The target is a Roadblock/LAMTOR2 domain-containing protein from Candidatus Lokiarchaeota archaeon.

Target sequence: MEPYIGGEFFAGIPRIPGVEAVAIVSVDGIPIVSMLPQGVDEKRIAAMTATLLTLSKKAIEEMKKGNFNETYIKGSEGNLLIMQAGPNAILIVSTRNDVRLGLILLDCRRVCEKIAQLI

Starting nanobody, numbered sequentially rather than by an antibody scheme: DVQLVESGGGLVQAGGSLRLSCAASGFTGFIIRDYWGRQAPGKGREWVSGIRALSGKTAYASSVKGRFTISRDNAKNTLYLQMNNLKPEDTALYYCVKLVLRADLDVNPFVPTYYWGQGTQVTVSS

Predicted starting complex, target first:
């Protein structure tokens, strides 16, 4: 019991330094968990995230660019990153402009792998 | 305060059946996994069964496979264990465990936390 619950398979989720907001949503657009800016609607973000992921996958497929990896949206005040976390969940994070994108993408991918194992 | 309340235990003759329930309240976050464990007198804790919230994938200890069935009611946030063909060696305190995921930017963007119930006694007479 305890080794499988409190042991090596559930030893925490990796950090993502430099993010300002996070959410995990289902591929069907249902909120799972989030920490979003004040005034931001969790349900609206969840639905939007699922739609963006679906359209991003279709765009990569239509343009014949191989497998979908992530969606990156750049704004004037920061960025959004969207990744699938296994077959059932999606990670979305927001960042400031001054972040190292390569490091954040690596950290997000590690979190997605761990979330996929837990969910 | 988080509360996990098990119910449905009792005294039953060998070959009989019981259905355990685990209701949860007072938590923040999303239950991503549910488990049943048990502890027989004078023995350590034993994992019995688990179920994943999103996929619905289940797993069972070999000692109970084919006799016990874990399930969830997502609308009621209630976990169940249907126990059939009970044996004297199934006698134990049965408890639920929930793995709850929450977001917390100050600690880690995502934090898994285990919550444990107090248990419900199952006694199987020969």
């Amino acid at each position: 019991m305890e080794p499988y619950i409190g042991g090596e398979f559930f030893a925490g989720i990796p950090r993502i330094p430099g993010v300002e907001a996070v959410a995990i949503v289902s591929v069907d657009g249902i909120p799972i968990v989030s920490m979003l800016p004040q005034g931001v609607d969790e349900k609206r973000i969840a639905a939007m995230t699922a739609t963006l992921l679906t359209l991003s996958k279709k765009a990569i497929e239509e343009m014949k660019k191989g497998n979908f990896n992530e969606t990156y949206i750049k704004g004037s005040e920061g960025n959004l990153l969207i990744m699938q976390a296994g077959p059932n969940a999606i990670l979305i994070v927001s960042t400031r402009n001054d972040v190292r994108l390569g490091l954040i993408l690596l950290d997000c991918r590690r979190v997605c792998e761990k979330i996929a194992q837990l969910i | 305060d988080v509360q996990l309340v098990e119910s449905g235990g009792g005294l039953v003759q060998a070959g009989g059946s019981l259905r355990l329930s685990c209701a949860a309240s007072g938590f923040t976050g999303f239950i991503i996994r549910d488990y049943w464990g048990r502890q027989a007198p004078g023995k350590g804790r034993e994992w019995v069964s688990g179920i994943r919230a999103l996929s619905g994938k289940t797993a069972y200890a070999s000692s109970v496979k084919g006799r016990f069935t874990i399930s969830r009611d997502n609308a009621k946030n209630t976990l169940y264990l249907q126990m059939n063909n009970l044996k004297p060696e199934d006698t134990a305190l049965y408890y639920c465990v929930k793995l709850v995921l929450r977001a917390d930017l100050d600690v880690n963007p995502f934090v898994p936390t285990y919550y444990w119930g107090q248990g419900t006694q199952v006694t199987v007479s020969s």

The structures described here are computed, and every effect on binding is a prediction drawn from them rather than a measurement.

The first step is P112L in the binder's CDR3, where the proline rests against target I13. Predicted affinity rises, and the substitution is carried forward. Leucine keeps the contact with I13 and also reaches target L118, on a helix near the C-terminus. Its longer nonpolar side chain probably bridges two hydrophobic residues that the compact proline ring cannot span.

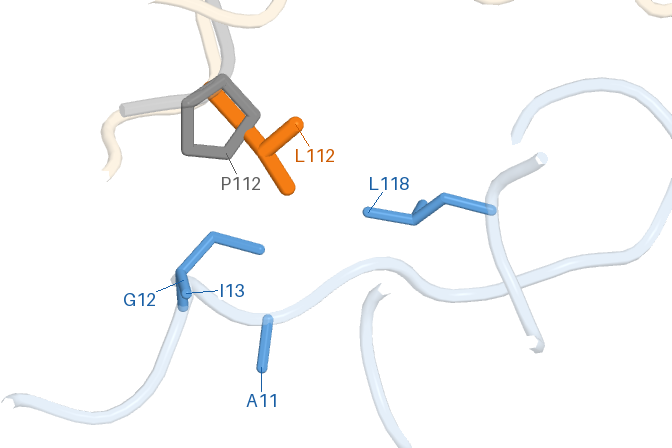
P112L beside target I13 and L118, with the old side chain in gray, the new one in orange and target residues in blue. Throughout, dashed lines are the polar contacts of just the one model drawn; the text follows the consensus of the predictions, so the two can differ.

L54I changes a CDR2 leucine that lies against target I32, N88 and I119. The design ranks better and becomes the running best. Isoleucine touches the same three residues, while binder R52 gains a hydrogen bond to the backbone of target Q117 and binder L105 meets target E20. Branching closer to the backbone may subtly improve the fit, but the local contacts do not explain the gain.

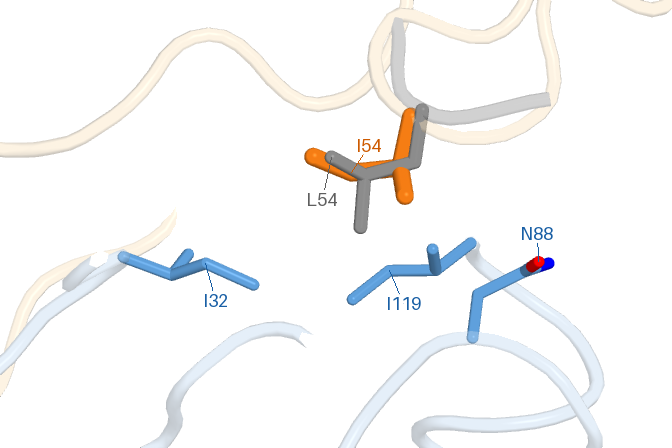
Binder substitution L54I with target I32, N88 and I119.

In CDR1, R33E replaces an arginine that hydrogen-bonds to the backbone of target Q117 and L118 and also leans on L118. Predicted affinity falls sharply, so the arginine stays. Glutamate only grazes target M1 and Y4. Backbone carbonyls at the end of a helix suit a positively charged hydrogen-bond donor, and a shorter, negative side chain cannot serve as one. Binder R52 picks up a bond to the L118 backbone, apparently without making up the loss.

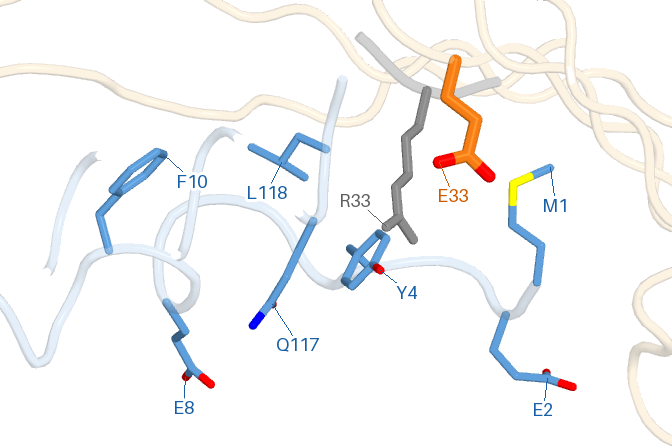
R33E near target M1, Y4, Q117 and L118.

I54F puts an aromatic ring where the binder's isoleucine contacts target I32, N88 and I119. The predicted effect is neutral, and I54 is retained. Phenylalanine holds on to N88 and I119 but loses target I32. Nearby, binder R52 trades its bond to target Q117 for a salt bridge with target E8. The site seems to accept several hydrophobic shapes, with no added reward for bulk.

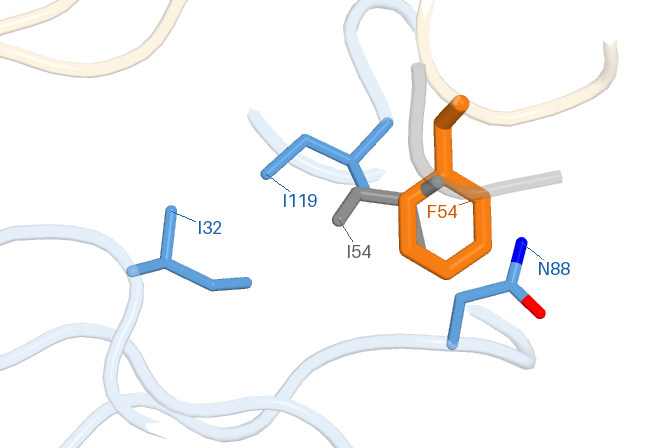
I54F shown with target I32, N88 and I119.

The next step, Y114D, alters a CDR3 tyrosine that sits against target F10. The design ranks about level with the running best, which is unchanged. Aspartate makes no lasting contact with the target, and binder V107 loses a backbone hydrogen bond to target R15. Since the ring can be exchanged for a small charged group at no clear cost, it probably contributes little.

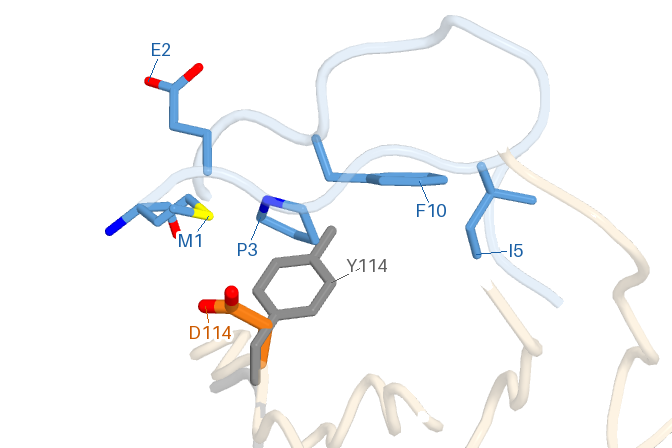
Y114D with target P3, I5 and F10.

L101E introduces a charge at a CDR3 leucine that touches V33, on a target strand. The result is far inferior by the score and is discarded. The complex cannot be modeled with confidence, so there are no reliable new contacts to describe. A likely cause is that a carboxylate would have to give up its water to lie on a nonpolar surface, with nothing to balance its charge.

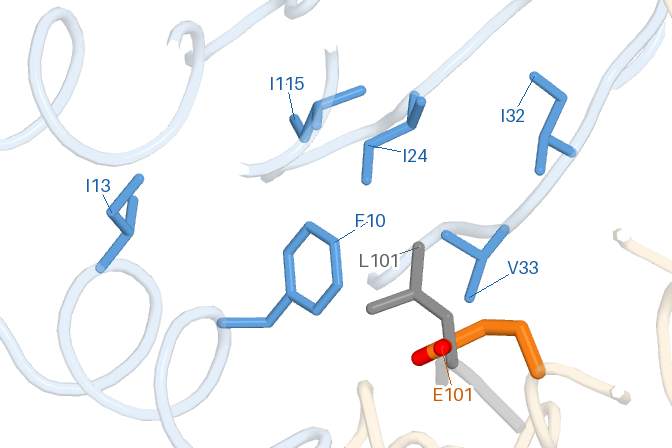
L101E among target F10, I24, I32 and V33.

A103L enlarges a CDR3 alanine lying against target S34. Predicted affinity falls, and alanine is kept. Leucine touches target V33, S34 and M35, but the binder moves, and its Y35 and W47 leave target I5 while its L105 leaves target E20. The position probably lies too close to the strand to take a larger side chain without displacing the loop.

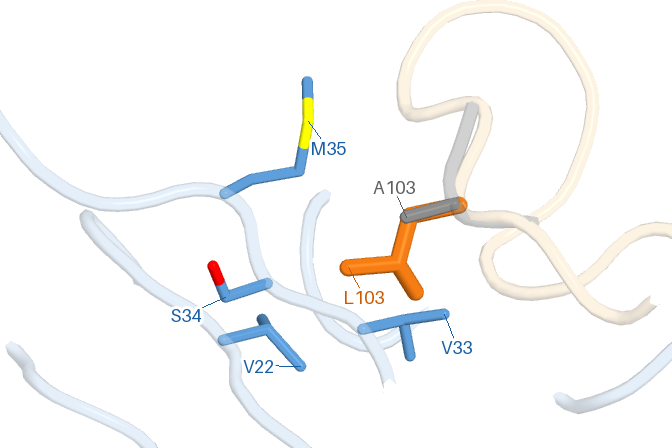
A103L by target V33, S34 and M35, with the old binder overlaid on the new pose.

With L112W, tryptophan replaces the CDR3 leucine that spans target I13 and L118. This design ranks worse, leaving L112 in the running best. The indole contacts target F9, K114 and L118 but not I13, and the binder settles into a different position. Taken with the proline result, this suggests that a medium-sized aliphatic side chain fits here, while the broad ring overfills the space.

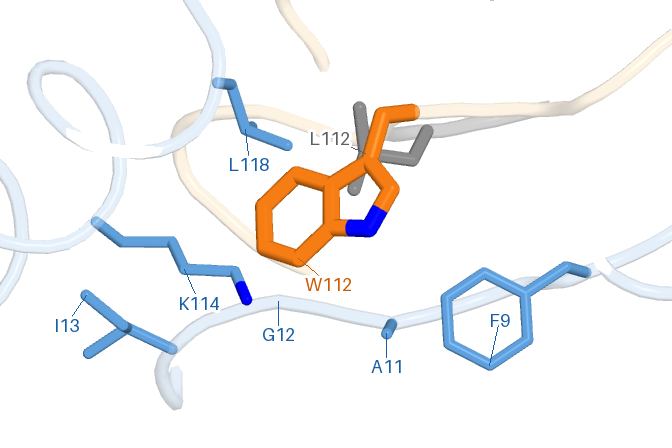
L112W with target F9, I13, K114 and L118.

F110W modifies the CDR3 phenylalanine nestled among target I13, V22, I24, V33, L91 and V111. The predicted effect is negative, and the substitution is dropped. Tryptophan keeps V22, I24, V33 and L91, adds target F10, A11 and A23, and loses I13 and V111. The binder also shifts, separating its A103 from target S34. This hydrophobic pocket appears to match a plain phenyl ring better than a larger ring bearing a polar NH.

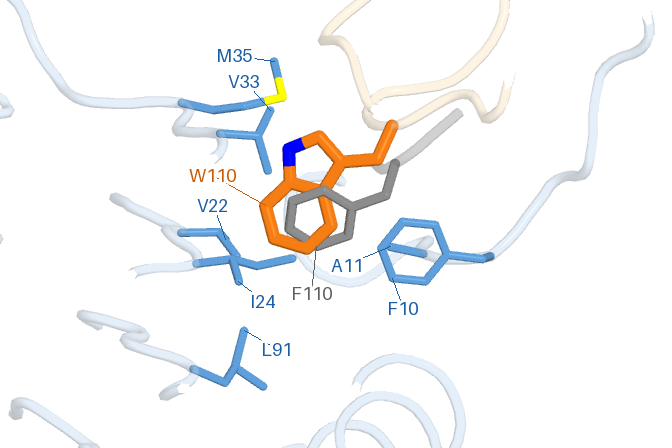
F110W among target F10, V22, I24, V33 and L91, with the old binder superimposed on the new pose.

Y35L exchanges a CDR1 tyrosine that contacts I5 in the target's N-terminal segment. The design is inferior by the score, so tyrosine remains. Leucine finds no steady partner on the target, and the binding geometry changes: binder R33 no longer leans on target L118, and binder I54 parts from target N88. The tyrosine may help support the neighboring binder loops, although the contacts do not establish this.

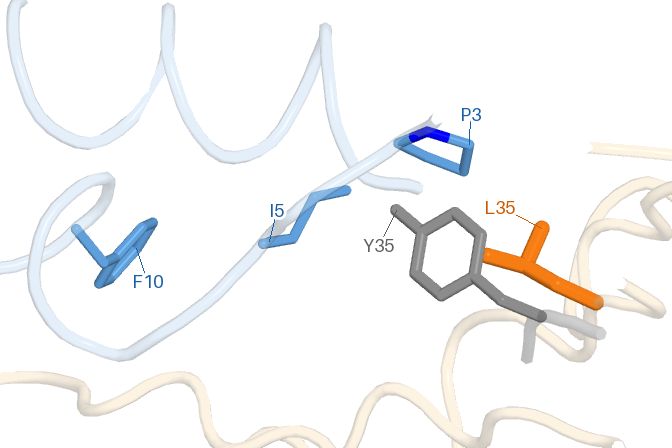
Y35L near target P3, I5 and F10.

L101G removes the CDR3 side chain that rests on target V33. Predicted affinity falls steeply, and the running best stands. As with glutamate, no dependable binding arrangement emerges. Glycine brings no charge, so losing the leucine seems damaging in itself, probably because it leaves a gap over the nonpolar surface and makes the loop more flexible.

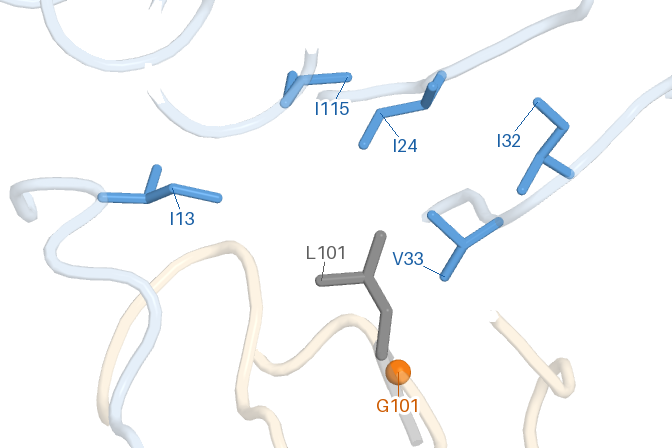
L101G with target I24, I32, V33 and I115.

At the same position, L101F swaps the leucine on target V33 for an aromatic residue. It ranks worse and is not carried forward. Phenylalanine reaches target F10, I24, V33 and I119, but the binder is repositioned and its A103 loses target S34. The penalty is smaller than for glutamate or glycine. Together, the three variants suggest that this site needs a hydrophobic side chain, preferably about the size of leucine.

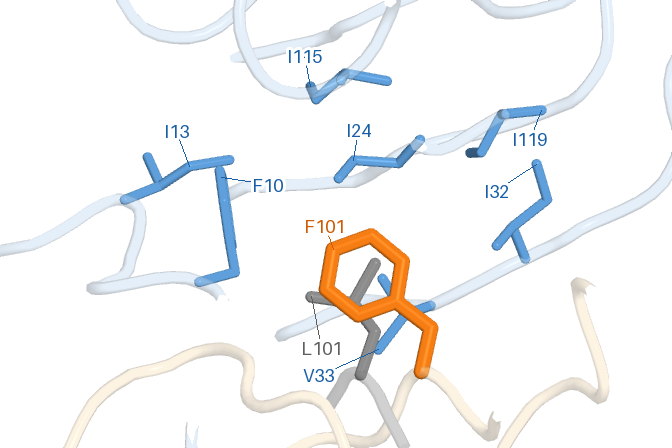
L101F surrounded by target F10, I24, V33 and I119.

P109E replaces a CDR3 proline that contacts target R15, I16 and V22. The predicted effect is positive, and this design becomes the running best. Glutamate forms a salt bridge with R15 and lies against target F9. The binder shifts as well, bringing its F30 to target I30, its I54 to target S26 and its F110 to target F10. Charge pairing is a plausible reason for the gain, though removing proline may also let the loop resettle. Binder Y35 and W47 leave target I5 here too, so those contacts appear dispensable.

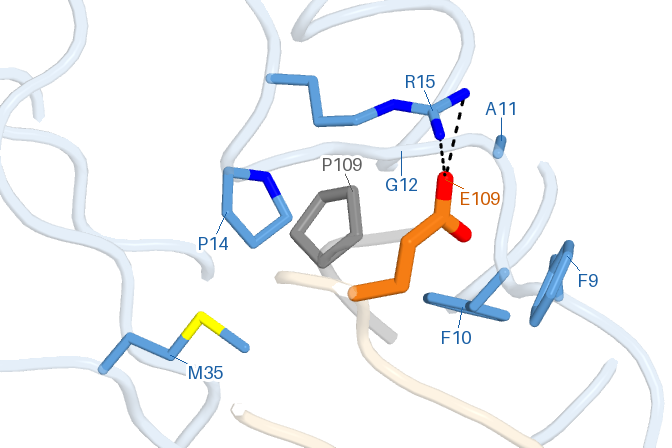
P109E with target F9, P14 and R15, the old binder laid over the new pose.

In CDR2, R52K changes an arginine that hydrogen-bonds to the backbone of target Q117. Predicted affinity is essentially unchanged, and R52 is kept. Lysine gives up that bond and touches target M1, as does binder A59, while binder Y35 and W47 meet target P3. Either the hydrogen bond is worth little or the new N-terminal contacts offset its loss.

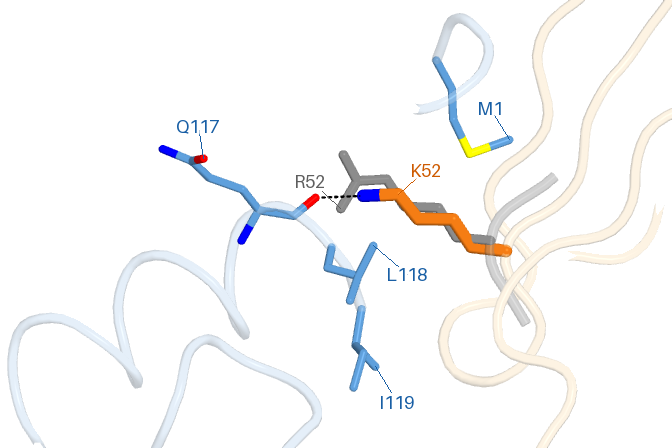
R52K with target M1, Q117, L118 and I119.

F110Y adds a hydroxyl to the CDR3 ring that now contacts target F10, V22, I24, V33, S34 and M35, at a position whose backbone hydrogen-bonds to that of F10. Predicted affinity falls, so phenylalanine stays. Tyrosine gains a hydrogen bond to the backbone of target S34 but loses V22 and I24, and its own backbone bond moves to target F9. As with tryptophan, a larger, more polar ring seems to fit less well, and the added bond apparently does not repay the lost packing.

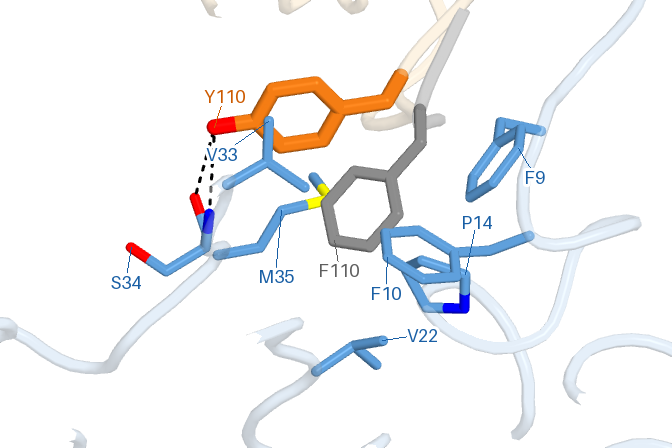
F110Y among target F9, F10, V22, V33 and S34.

Y114F removes the hydroxyl from the CDR3 tyrosine, which at this point touches target Y4. The two designs are comparable by the score, and the running best keeps tyrosine. Phenylalanine stays on Y4 and adds target P3. This agrees with the aspartate result in suggesting a peripheral position where side-chain chemistry matters little.

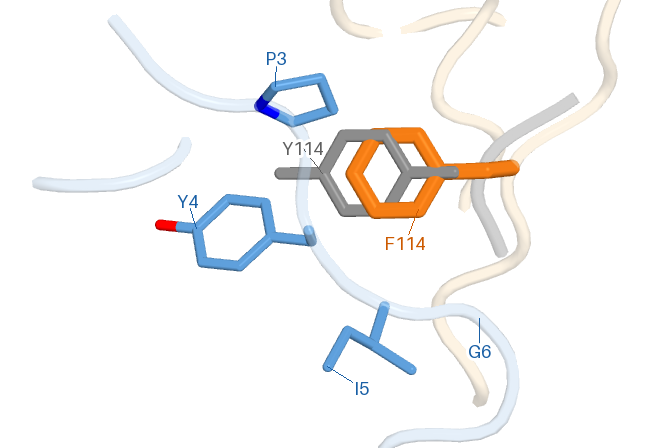
Y114F beside target P3, Y4 and I5.

The best design overall carries L54I, P109E and P112L. It ranks far better than the starting nanobody, and its interface is predicted with confidence.

Final sequence: DVQLVESGGGLVQAGGSLRLSCAASGFTGFIIRDYWGRQAPGKGREWVSGIRAISGKTAYASSVKGRFTISRDNAKNTLYLQMNNLKPEDTALYYCVKLVLRADLDVNEFVLTYYWGQGTQVTVSS

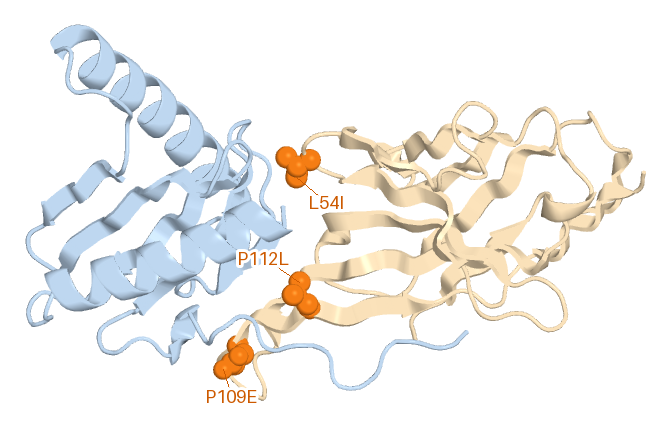
The whole final complex, with the target in pale blue, the binder in pale orange and the side chains that differ from the start as orange spheres.

For this target, the predictions favor well-fitted hydrophobic side chains on the strand surface and the loop beside it. Binder F110 sits against target F10, V22, I24 and V33 through M35, and binder L101 covers target F10 and V33. A leucine at binder position 112 links target F10 and L118 in the final model, where the backbones of binder 110 and 112 also hydrogen-bond to target F10 and E8. Binder position 54 does well with isoleucine or phenylalanine against target N88 and I119, while position 103 prefers alanine to leucine.

Two charged binder residues are favored around this core: R33, donating hydrogen bonds to the backbone of target Q117 and L118, and E109, pairing with target R15. Binder position 114 is tolerant, position 52 accepts lysine, and position 35 is better left as tyrosine than changed to leucine. The largest predicted losses come from glutamate at binder position 33 and from glutamate or glycine at 101. The predictions also argue against oversized side chains at binder positions 101, 103, 110 and 112, and against a hydroxyl on the ring at 110, even when such substitutions reach additional target residues.